# Side-chain substitutions in a minibinder against a SprT-like protein

The starting design was a 77-residue minibinder that laid its second and third helices against a SprT-like domain-containing protein from Mycobacteriaceae.

Target: MSQTRFTVRHRADAGSPWFWLTVVVHDTIAELQAAAQRLRPSDVPGFWDNCAGCFQPHTGNLGSGYLGIMRLSHEQLTADTIIHEAVHAAVAYTWRSRGLKAIHLNPYSQRSMNEREEVMAHAVNGIACALLKHLQVSTCR

Starting binder: SKEEEKFLRRARKRMKKAGLSEENIDDVLDFLMMAFGIMVRATGASSPESLKKLRKSAFKGFEFFLPMMIEDIKRNS

Predicted complex (target, then binder):
């Protein structure tokens, strides 16, 4: 059996609600691209040409905190790919967890801008670490 | 960059057509540009070639967020 599927969760702290995403690790990049296309078709020529991974954010209005589907591939399961998609997942987390606060910037408040960036950076770290634990056992403790 | 300008122009046009205010449009784009900055730092991209490839893939991924963000803003405006 070639396809791996698991869940990654993240929250800002112990008092914050959990958000989660589905991870699918495809056997090949071609399989990844076909699955992504089936879920959200694109008619842009060459849209998938250089995609070795992707994150497809959830577009439904659920009250559950679901962020979407991350697609990776065994053919290119590298730190670069994992980090790249973790950033996209963190964008979804920051958007869903902060609501309109993610975009209602006070241009005169450095604290507001710093808080948003720190939330996203923390989510990158949390999601990337969770991915490494599921995908690699030799270096993660 | 050419890929960044193309994305920004397309995204702004789409958000305008959807009826979003200029303030909300600017805020969404600023949020996504912040996300790109984090991605550059997290991946360590530093050469012009690596940055060009990163921009192309990053902004392609951001295209998936626009429908969700537009819907969320309209629902909560």
């Amino acid at each position: 059996m070639s396809q791996t599927r698991f869940t990654v969760r993240h929250r800002a702290d112990a008092g914050s609600p959990w958000f989660w995403l589905t991870v699918v690790v495809h056997d090949t990049i071609a399989e990844l691209q076909a699955a992504a296309q089936r879920l959200r078709p694109s008619d842009v020529p060459g849209f998938w040409d250089n995609c070795a991974g992707c994150f497809q954010p959830h577009t439904g209005n659920l009250g559950s905190g679901y962020l979407g589907i991350m697609r990776l591939s065994h053919e290119q399961l590298t730190a670069d790919t994992i980090i790249h998609e973790a950033v996209h997942a963190a964008v979804a987390y920051t958007w869903r967890s902060r609501g309109l606060k993610a975009i209602h910037l006070n241009p005169y408040s450095q604290r507001s801008m710093n808080e948003r960036e720190e939330v996203m950076a923390h989510a990158v770290n949390g999601i990337a670490c969770a991915l490494l634990k599921h995908l690699q056992v030799s270096t993660c403790r | 960059s050419k890929e960044e300008e193309k994305f920004l122009r397309r995204a702004r046009k789409r958000m305008k057509k959807a009826g979003l205010s200029e303030e909300n449009i600017d805020d969404v784009l600023d949020f996504l540009m912040m996300a790109f900055g984090i991605m550059v730092r997290a991946t360590g991209a530093s050469s012009p070639e690596s940055l060009k490839k990163l921009r192309k893939s990053a902004f392609k991924g951001f295209e998936f967020f626009l429908p969700m963000m537009i819907e969320d803003i309209k629902r909560n405006s």

On binder helix 2, F31, M34, A35 and I38 surrounded target M120, while R41 paired with target E117. Helix 3 placed F64 and F65 around target P57, and M68, M69, D72 and I73 against target W95. All structures and effects on binding were computed from predicted interfaces, not measured. Each variant was made from the best design so far, called the current lead.

## 1. M34K, I38Y and F62E

Binder M34 and I38 lay against target E117 and M120, and binder F62 against target H88. With these substitutions, predicted binding was far down on the starting design. Y38 still reached target M120, but K34 and E62 made little or no contact. Charges probably suited these packing sites poorly, although no single substitution can be blamed.

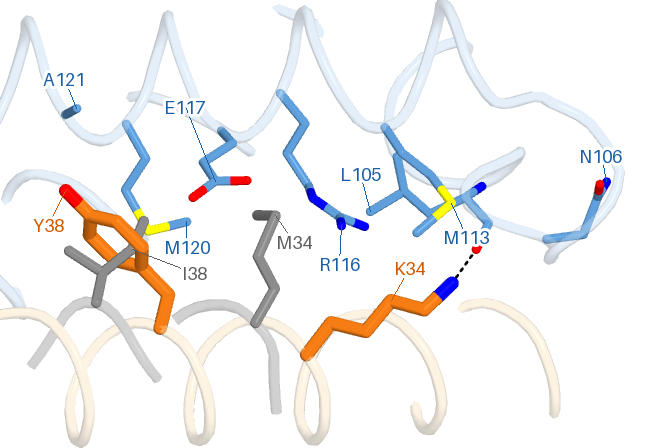
Binder I38Y and M34K near target E117 and M120, with old side chains gray, new ones orange and target residues blue. These views use one predicted model apiece and draw its polar contacts as dashes; only those that persist from model to model count as bonds in the text.

## 2. A42V, G61P and M68F

Binder A42 grazed target I83, G61 grazed target H88, and M68 rested on target W95 and R96. According to the prediction, the variant was much worse at holding the target. V42 and P61 made closer contact, but F68 turned to target T59. Proline may have distorted helix 3, and the loss of methionine's packing may also have mattered.

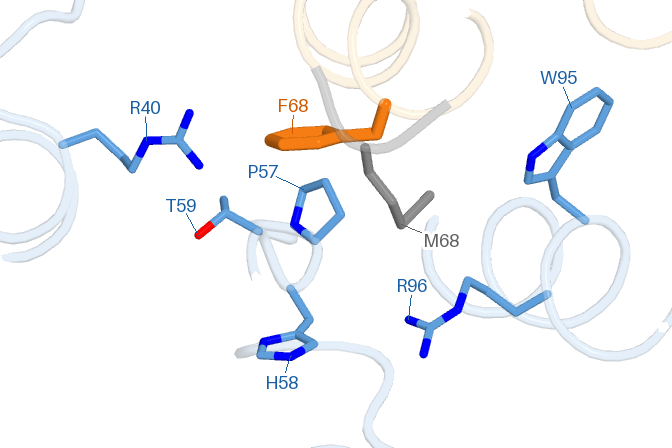
Binder M68F near target T59, W95 and R96.

## 3. G61A, F64L and D72F

Binder G61 bordered target H88, F64 covered target F47, W48 and P57, and D72 bonded to target W95 and R96. Where these substitutions were made, predicted affinity dropped steeply. L64 left both aromatic partners, and F72 could form neither the hydrogen bond nor the salt bridge. These losses plausibly outweighed A61's new packing.

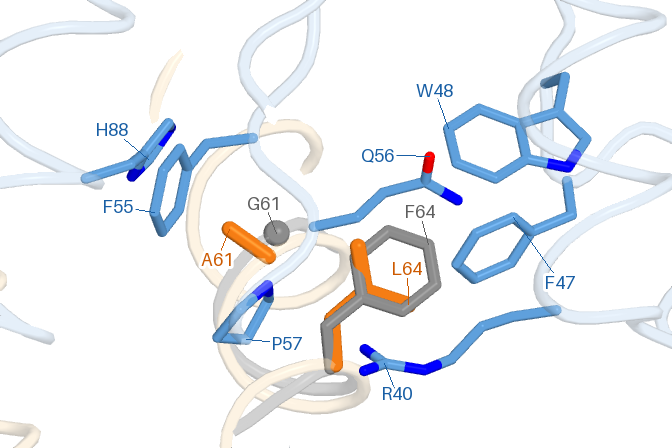
Binder F64L and G61A near target F47, W48, P57 and H88.

## 4. A35G, A42V and F64Y

Binder A35 touched target M120, A42 lay near target I83, and F64 met target F47 and W48. With the substitutions introduced, computed affinity held about steady, and the lead was unchanged. Y64 hydrogen-bonded to target D43 and Q56, while G35 loosened from target M120. Gains and losses may have cancelled.

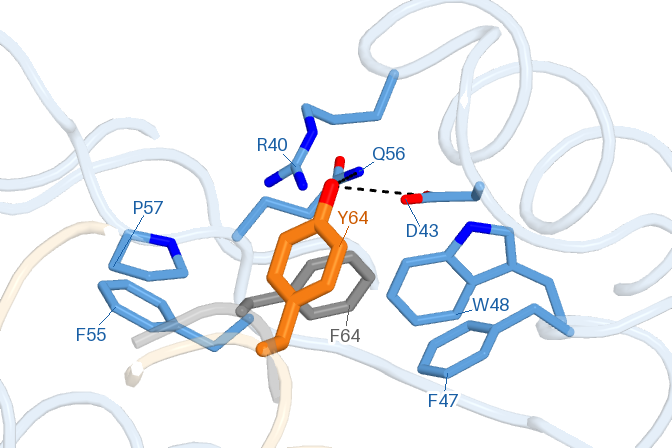
Binder F64Y near target D43, F47, W48 and Q56.

## 5. N24Q, F31L and D72Y

Binder N24 skimmed target H104, F31 nestled among target V91, T94, W95, R116 and M120, and D72 paired with target R96. Predicted binding was far below the current lead's. L31 no longer reached target T94, W95 or R116, and Y72 traded the salt bridge for a hydrogen bond. Either loss could have contributed.

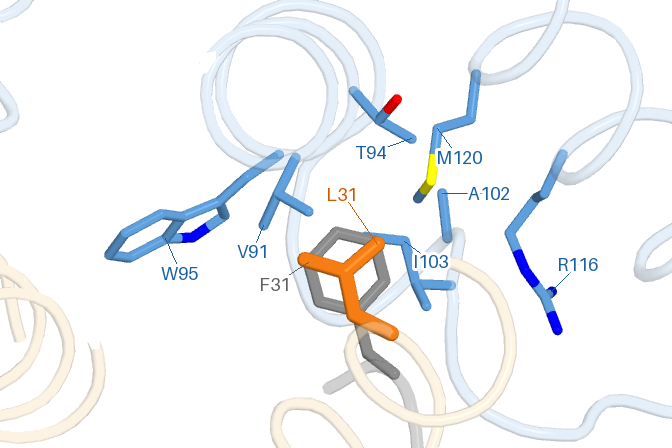
Binder F31L near target V91, W95 and M120.

## 6. M34F, F62R and I73Y

Binder M34, F62 and I73 touched target M120, H88 and W95, respectively. The prediction made this variant far worse at holding the target. It could not be placed reliably on the target, so contacts offer no explanation.

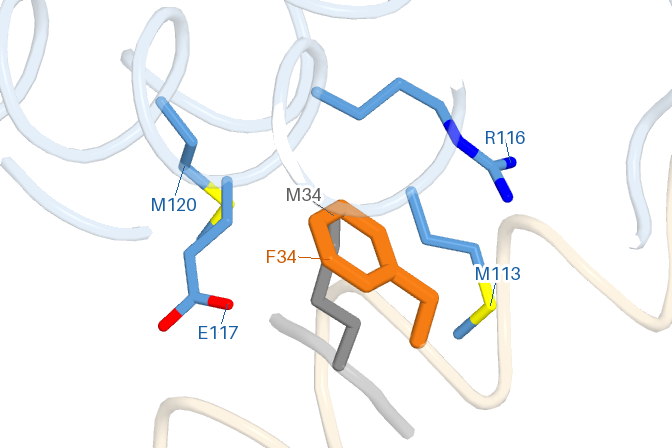
Binder M34F with target R116, E117 and M120.

## 7. E71R

Binder E71 only brushed target T59. Where arginine replaced it, predicted affinity climbed, and the variant became the current lead. R71 lay along target T59 and hydrogen-bonded to its backbone. Reaching this loop may have offset the nearby positive charge of target R96.

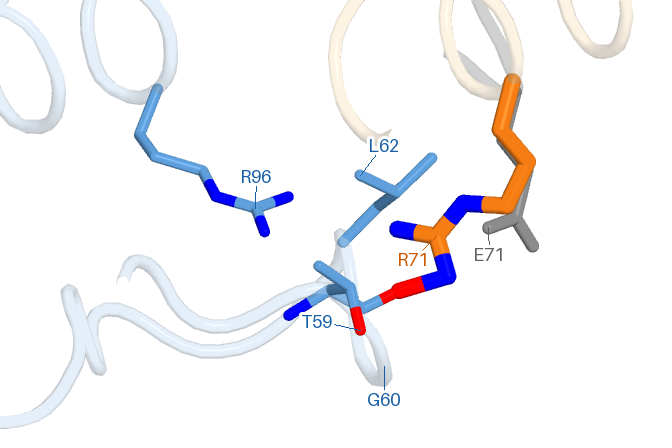
Binder E71R near target T59 and R96.

## 8. D27E, M39L and F64A

Binder D27 touched target I103, M39 met target H84, V87 and H88, and F64 covered target F47, W48 and P57. With these substitutions, modelled affinity rose, and all three were carried forward. The longer E27 hydrogen-bonded to target H104, as binder N24 lost its own bond there. L39 kept target H84 and V87, and A64 kept target W48. Smaller side chains may have let the helices settle better, but their effects were not separated.

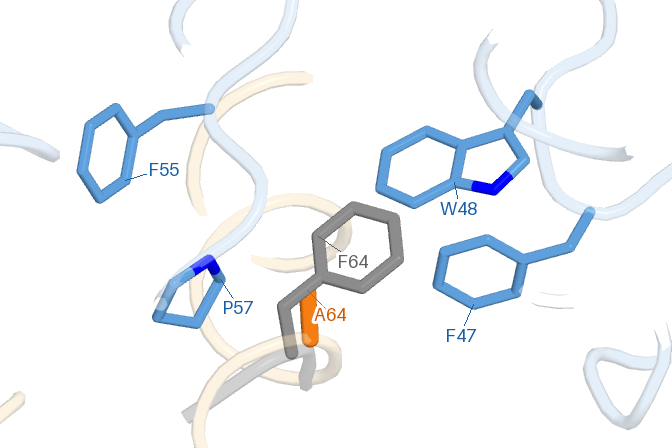
Binder F64A near target F47, W48 and P57.

## 9. F31Y, L54T and F65Y

Binder F31 sat between target W95 and M120, L54 grazed target H84, and F65 lay among target F55, P57 and H88. Predicted binding was sharply down. Both tyrosines gained hydrogen bonds, but binder M34 lost target M120. Accommodating the hydroxyl groups may have cost more than their bonds returned.

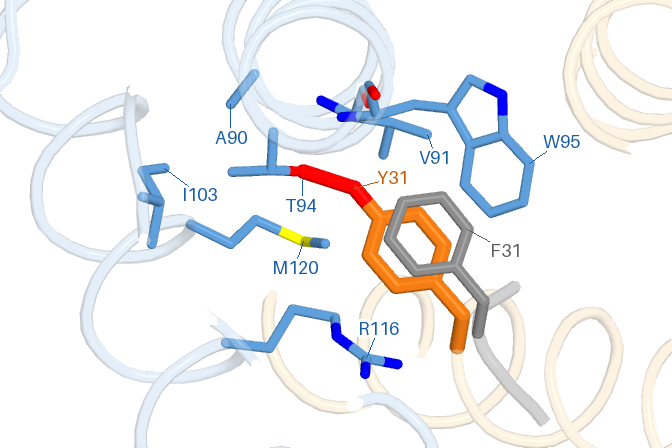
Binder F31Y near target V91, T94 and W95.

## 10. I38V, S57T and F65S

Binder I38 met target E117 and M120, S57 skirted target H84 and H88, and F65 packed broadly around target P57 and V91. The variant was predicted to hold the target better and became the current lead. V38 kept target M120, whereas T57 and S65 made only glancing contact. Elsewhere, binder E27 gained a salt bridge to target R116, and binder V28 reached target W95. Local contacts do not explain the gain, which may reflect a shift of helix 2.

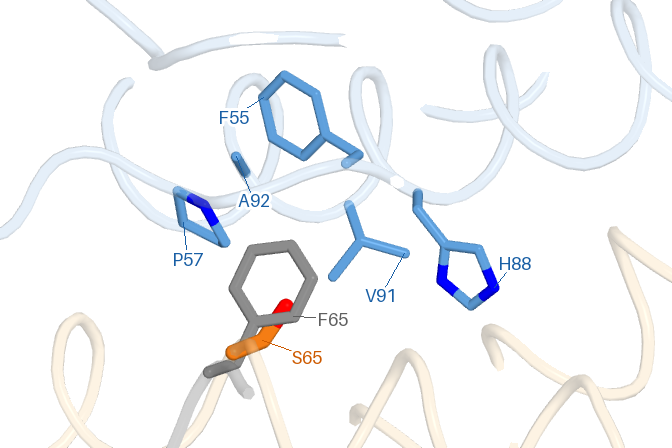
Binder F65S near target F55, P57 and V91.

## 11. A35V

Binder A35 sat against target M120. Where valine replaced it, computed affinity fell steeply. V35 added contact with target V91, but binder M34 lost target R116 and binder V38 lost target M120. The branched side chain probably wedged its neighbours away.

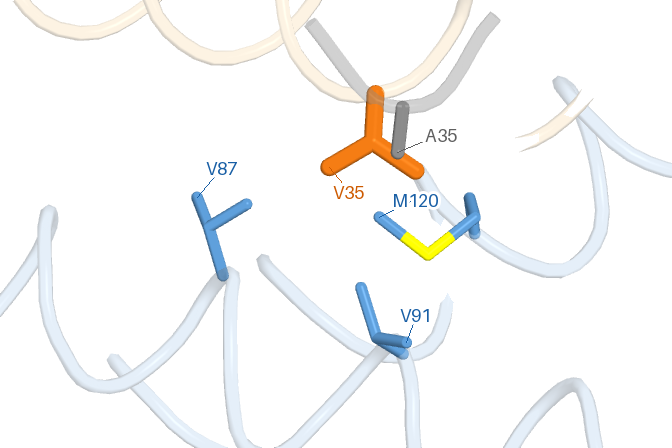
Binder A35V near target V91 and M120.

## 12. A58V

Binder A58 lightly touched target H84 and H88. With valine introduced, predicted affinity fell greatly. Those contacts stayed light, while binder A64 lost target W48 and binder R71 lost target L62. Valine, bulkier and less suited to helices, may have displaced helix 3.

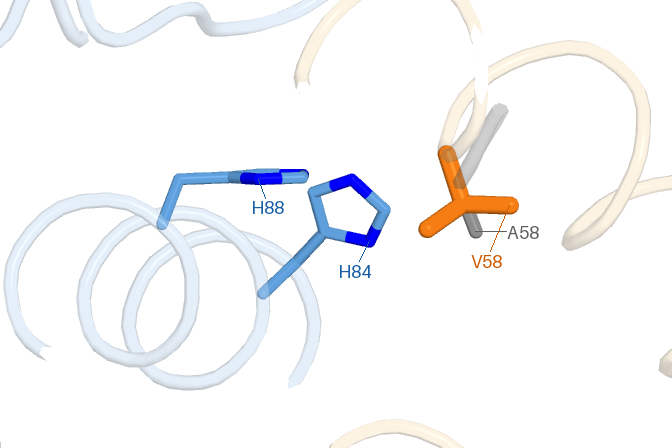
Binder A58V near target H84 and H88.

## 13. V28A

Binder V28 leaned on target W95. With alanine there, predicted binding was essentially flat, and the lead kept valine. A28 still reached the indole ring, suggesting that a methyl group sufficed.

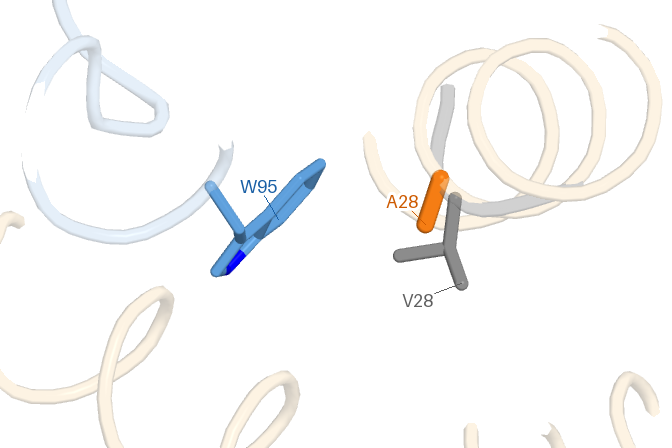
Binder V28A near target W95.

## 14. E23W, K60Y and G61S

Binder E23 and K60 hydrogen-bonded to target Y108 and F47, respectively, and binder G61 bordered target H88. According to the prediction, the variant held the target far less well. All three new residues made packing contacts, but both hydrogen bonds disappeared and binder A64 left target W48. The added bulk apparently did not compensate.

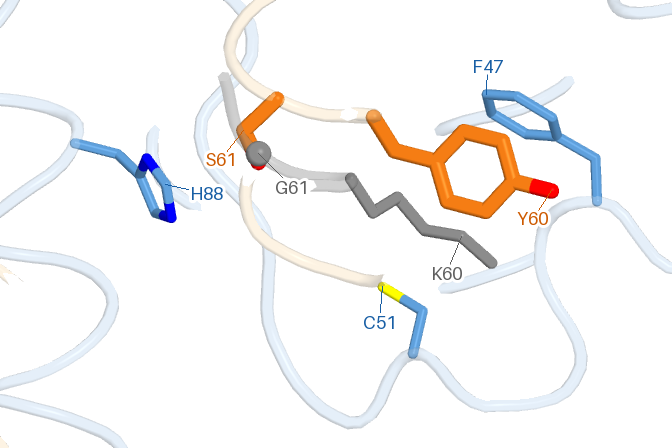
Binder K60Y and G61S near target F47 and H88.

## 15. L39W

Binder L39 rested on target H84 and V87. Where tryptophan replaced it, modelled affinity plunged. W39 additionally reached target H88, but binder F31 and M34 both lost target M120. The large ring probably levered helix 2 out of position.

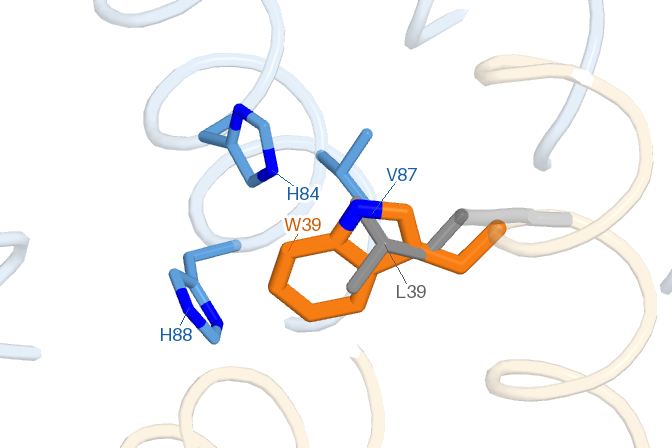
Binder L39W near target H84, V87 and H88.

## 16. R71E

Binder R71 lay along target T59, G60 and L62. With glutamate restored, predicted affinity held about steady, and the lead kept arginine. E71 touched only target L62. The hydrogen bond to target T59 thus seemed dispensable here, despite arginine's benefit in the earlier design.

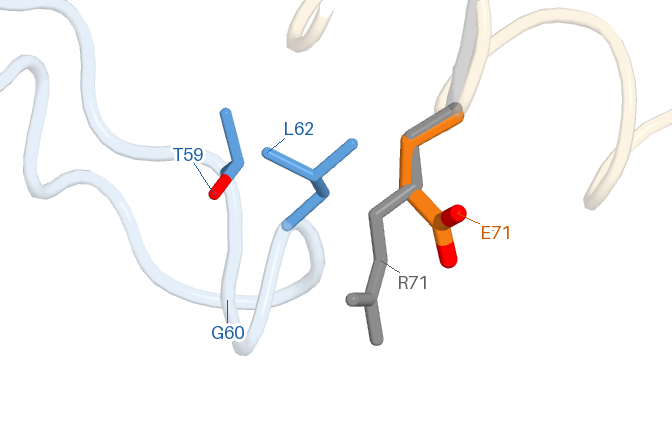
Binder R71E near target T59, G60 and L62.

## 17. F31Q

Binder F31 contacted target T94, W95, R116 and M120. With glutamine there, computed binding was down. Q31 kept only target W95 and M120, while binder M68 lost its packing, and D72 its hydrogen bond, with target W95. A flexible amide probably filled this site less well than a phenyl ring.

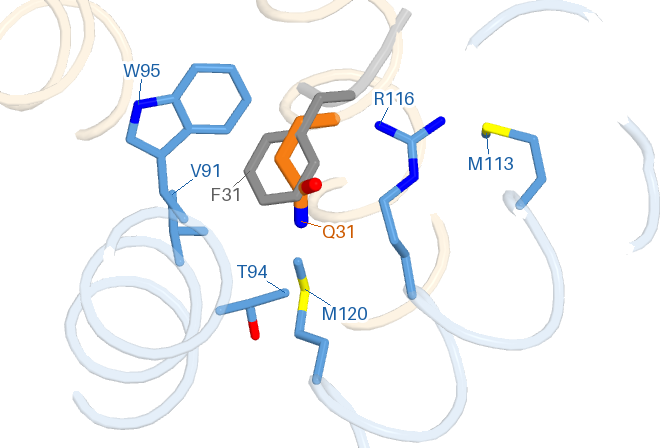
Binder F31Q near target T94, W95 and M120.

## 18. E27L, T43W and F62I

Binder E27 paired with target R116, T43 grazed target I83, and F62 pressed on target H88. The variant was predicted to be much worse at holding the target. L27 moved to target I103 and H104, while W43 and I62 made scant contact. The lost salt bridge and ring packing were plausible causes.

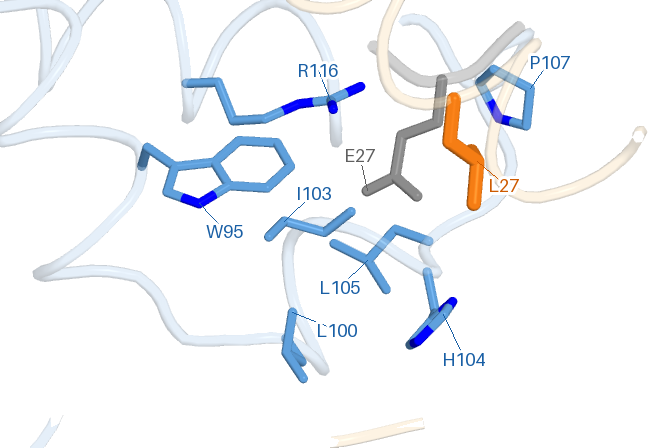
Binder E27L near target I103, H104 and R116.

## 19. E23P, L39A and A64H

Binder E23 and A64 made backbone hydrogen bonds to target Y108 and R40, respectively, and binder L39 met target H84 and V87. Where these substitutions were made, predicted affinity dropped far. H64 reached target F47, but both bonds vanished, A39 lost target H84, and binder F31 lost target M120. Several losses probably combined.

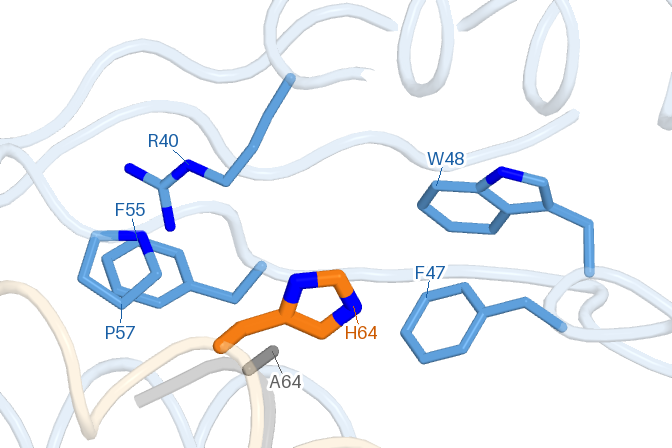
Binder A64H near target R40, F47 and W48.

## The resulting design

Variant 10 was the best overall, with predicted binding far better than at the start. It carried D27E, I38V, M39L, S57T, F64A, F65S and E71R.

Final binder: SKEEEKFLRRARKRMKKAGLSEENIDEVLDFLMMAFGVLVRATGASSPESLKKLRKTAFKGFEASLPMMIRDIKRNS

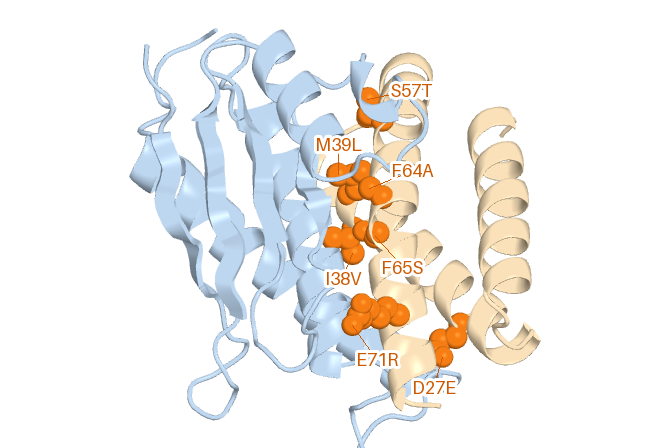
The final complex, with the target pale blue, the binder pale orange and substituted side chains as orange spheres.

## What the target wants from a binder

The predictions favor close nonpolar packing around target M120 and W95. On binder helix 2, this means phenylalanine at 31, a small residue at 35, and moderate nonpolar side chains such as M34, V38 and L39. Binder E27 and R41 flank this patch with charges complementary to target R116 and E117.

On binder helix 3, the favored design keeps A58 small, F62 on target H88, K60 bonded to the backbone of target F47, and M68, M69, D72 and I73 around target W95. Aromatic rings at binder 64 and 65 appear unnecessary, though their removal was only tested alongside other substitutions. Binder position 28 tolerates alanine, and 71 accepts either charge in the final design.

The predictions argue against extra bulk at binder 35, 39 or 58, against glutamine at 31 and, less directly, against replacing F62 or D72. A new contact seems a poor trade when it pulls neighbouring binder residues off target M120.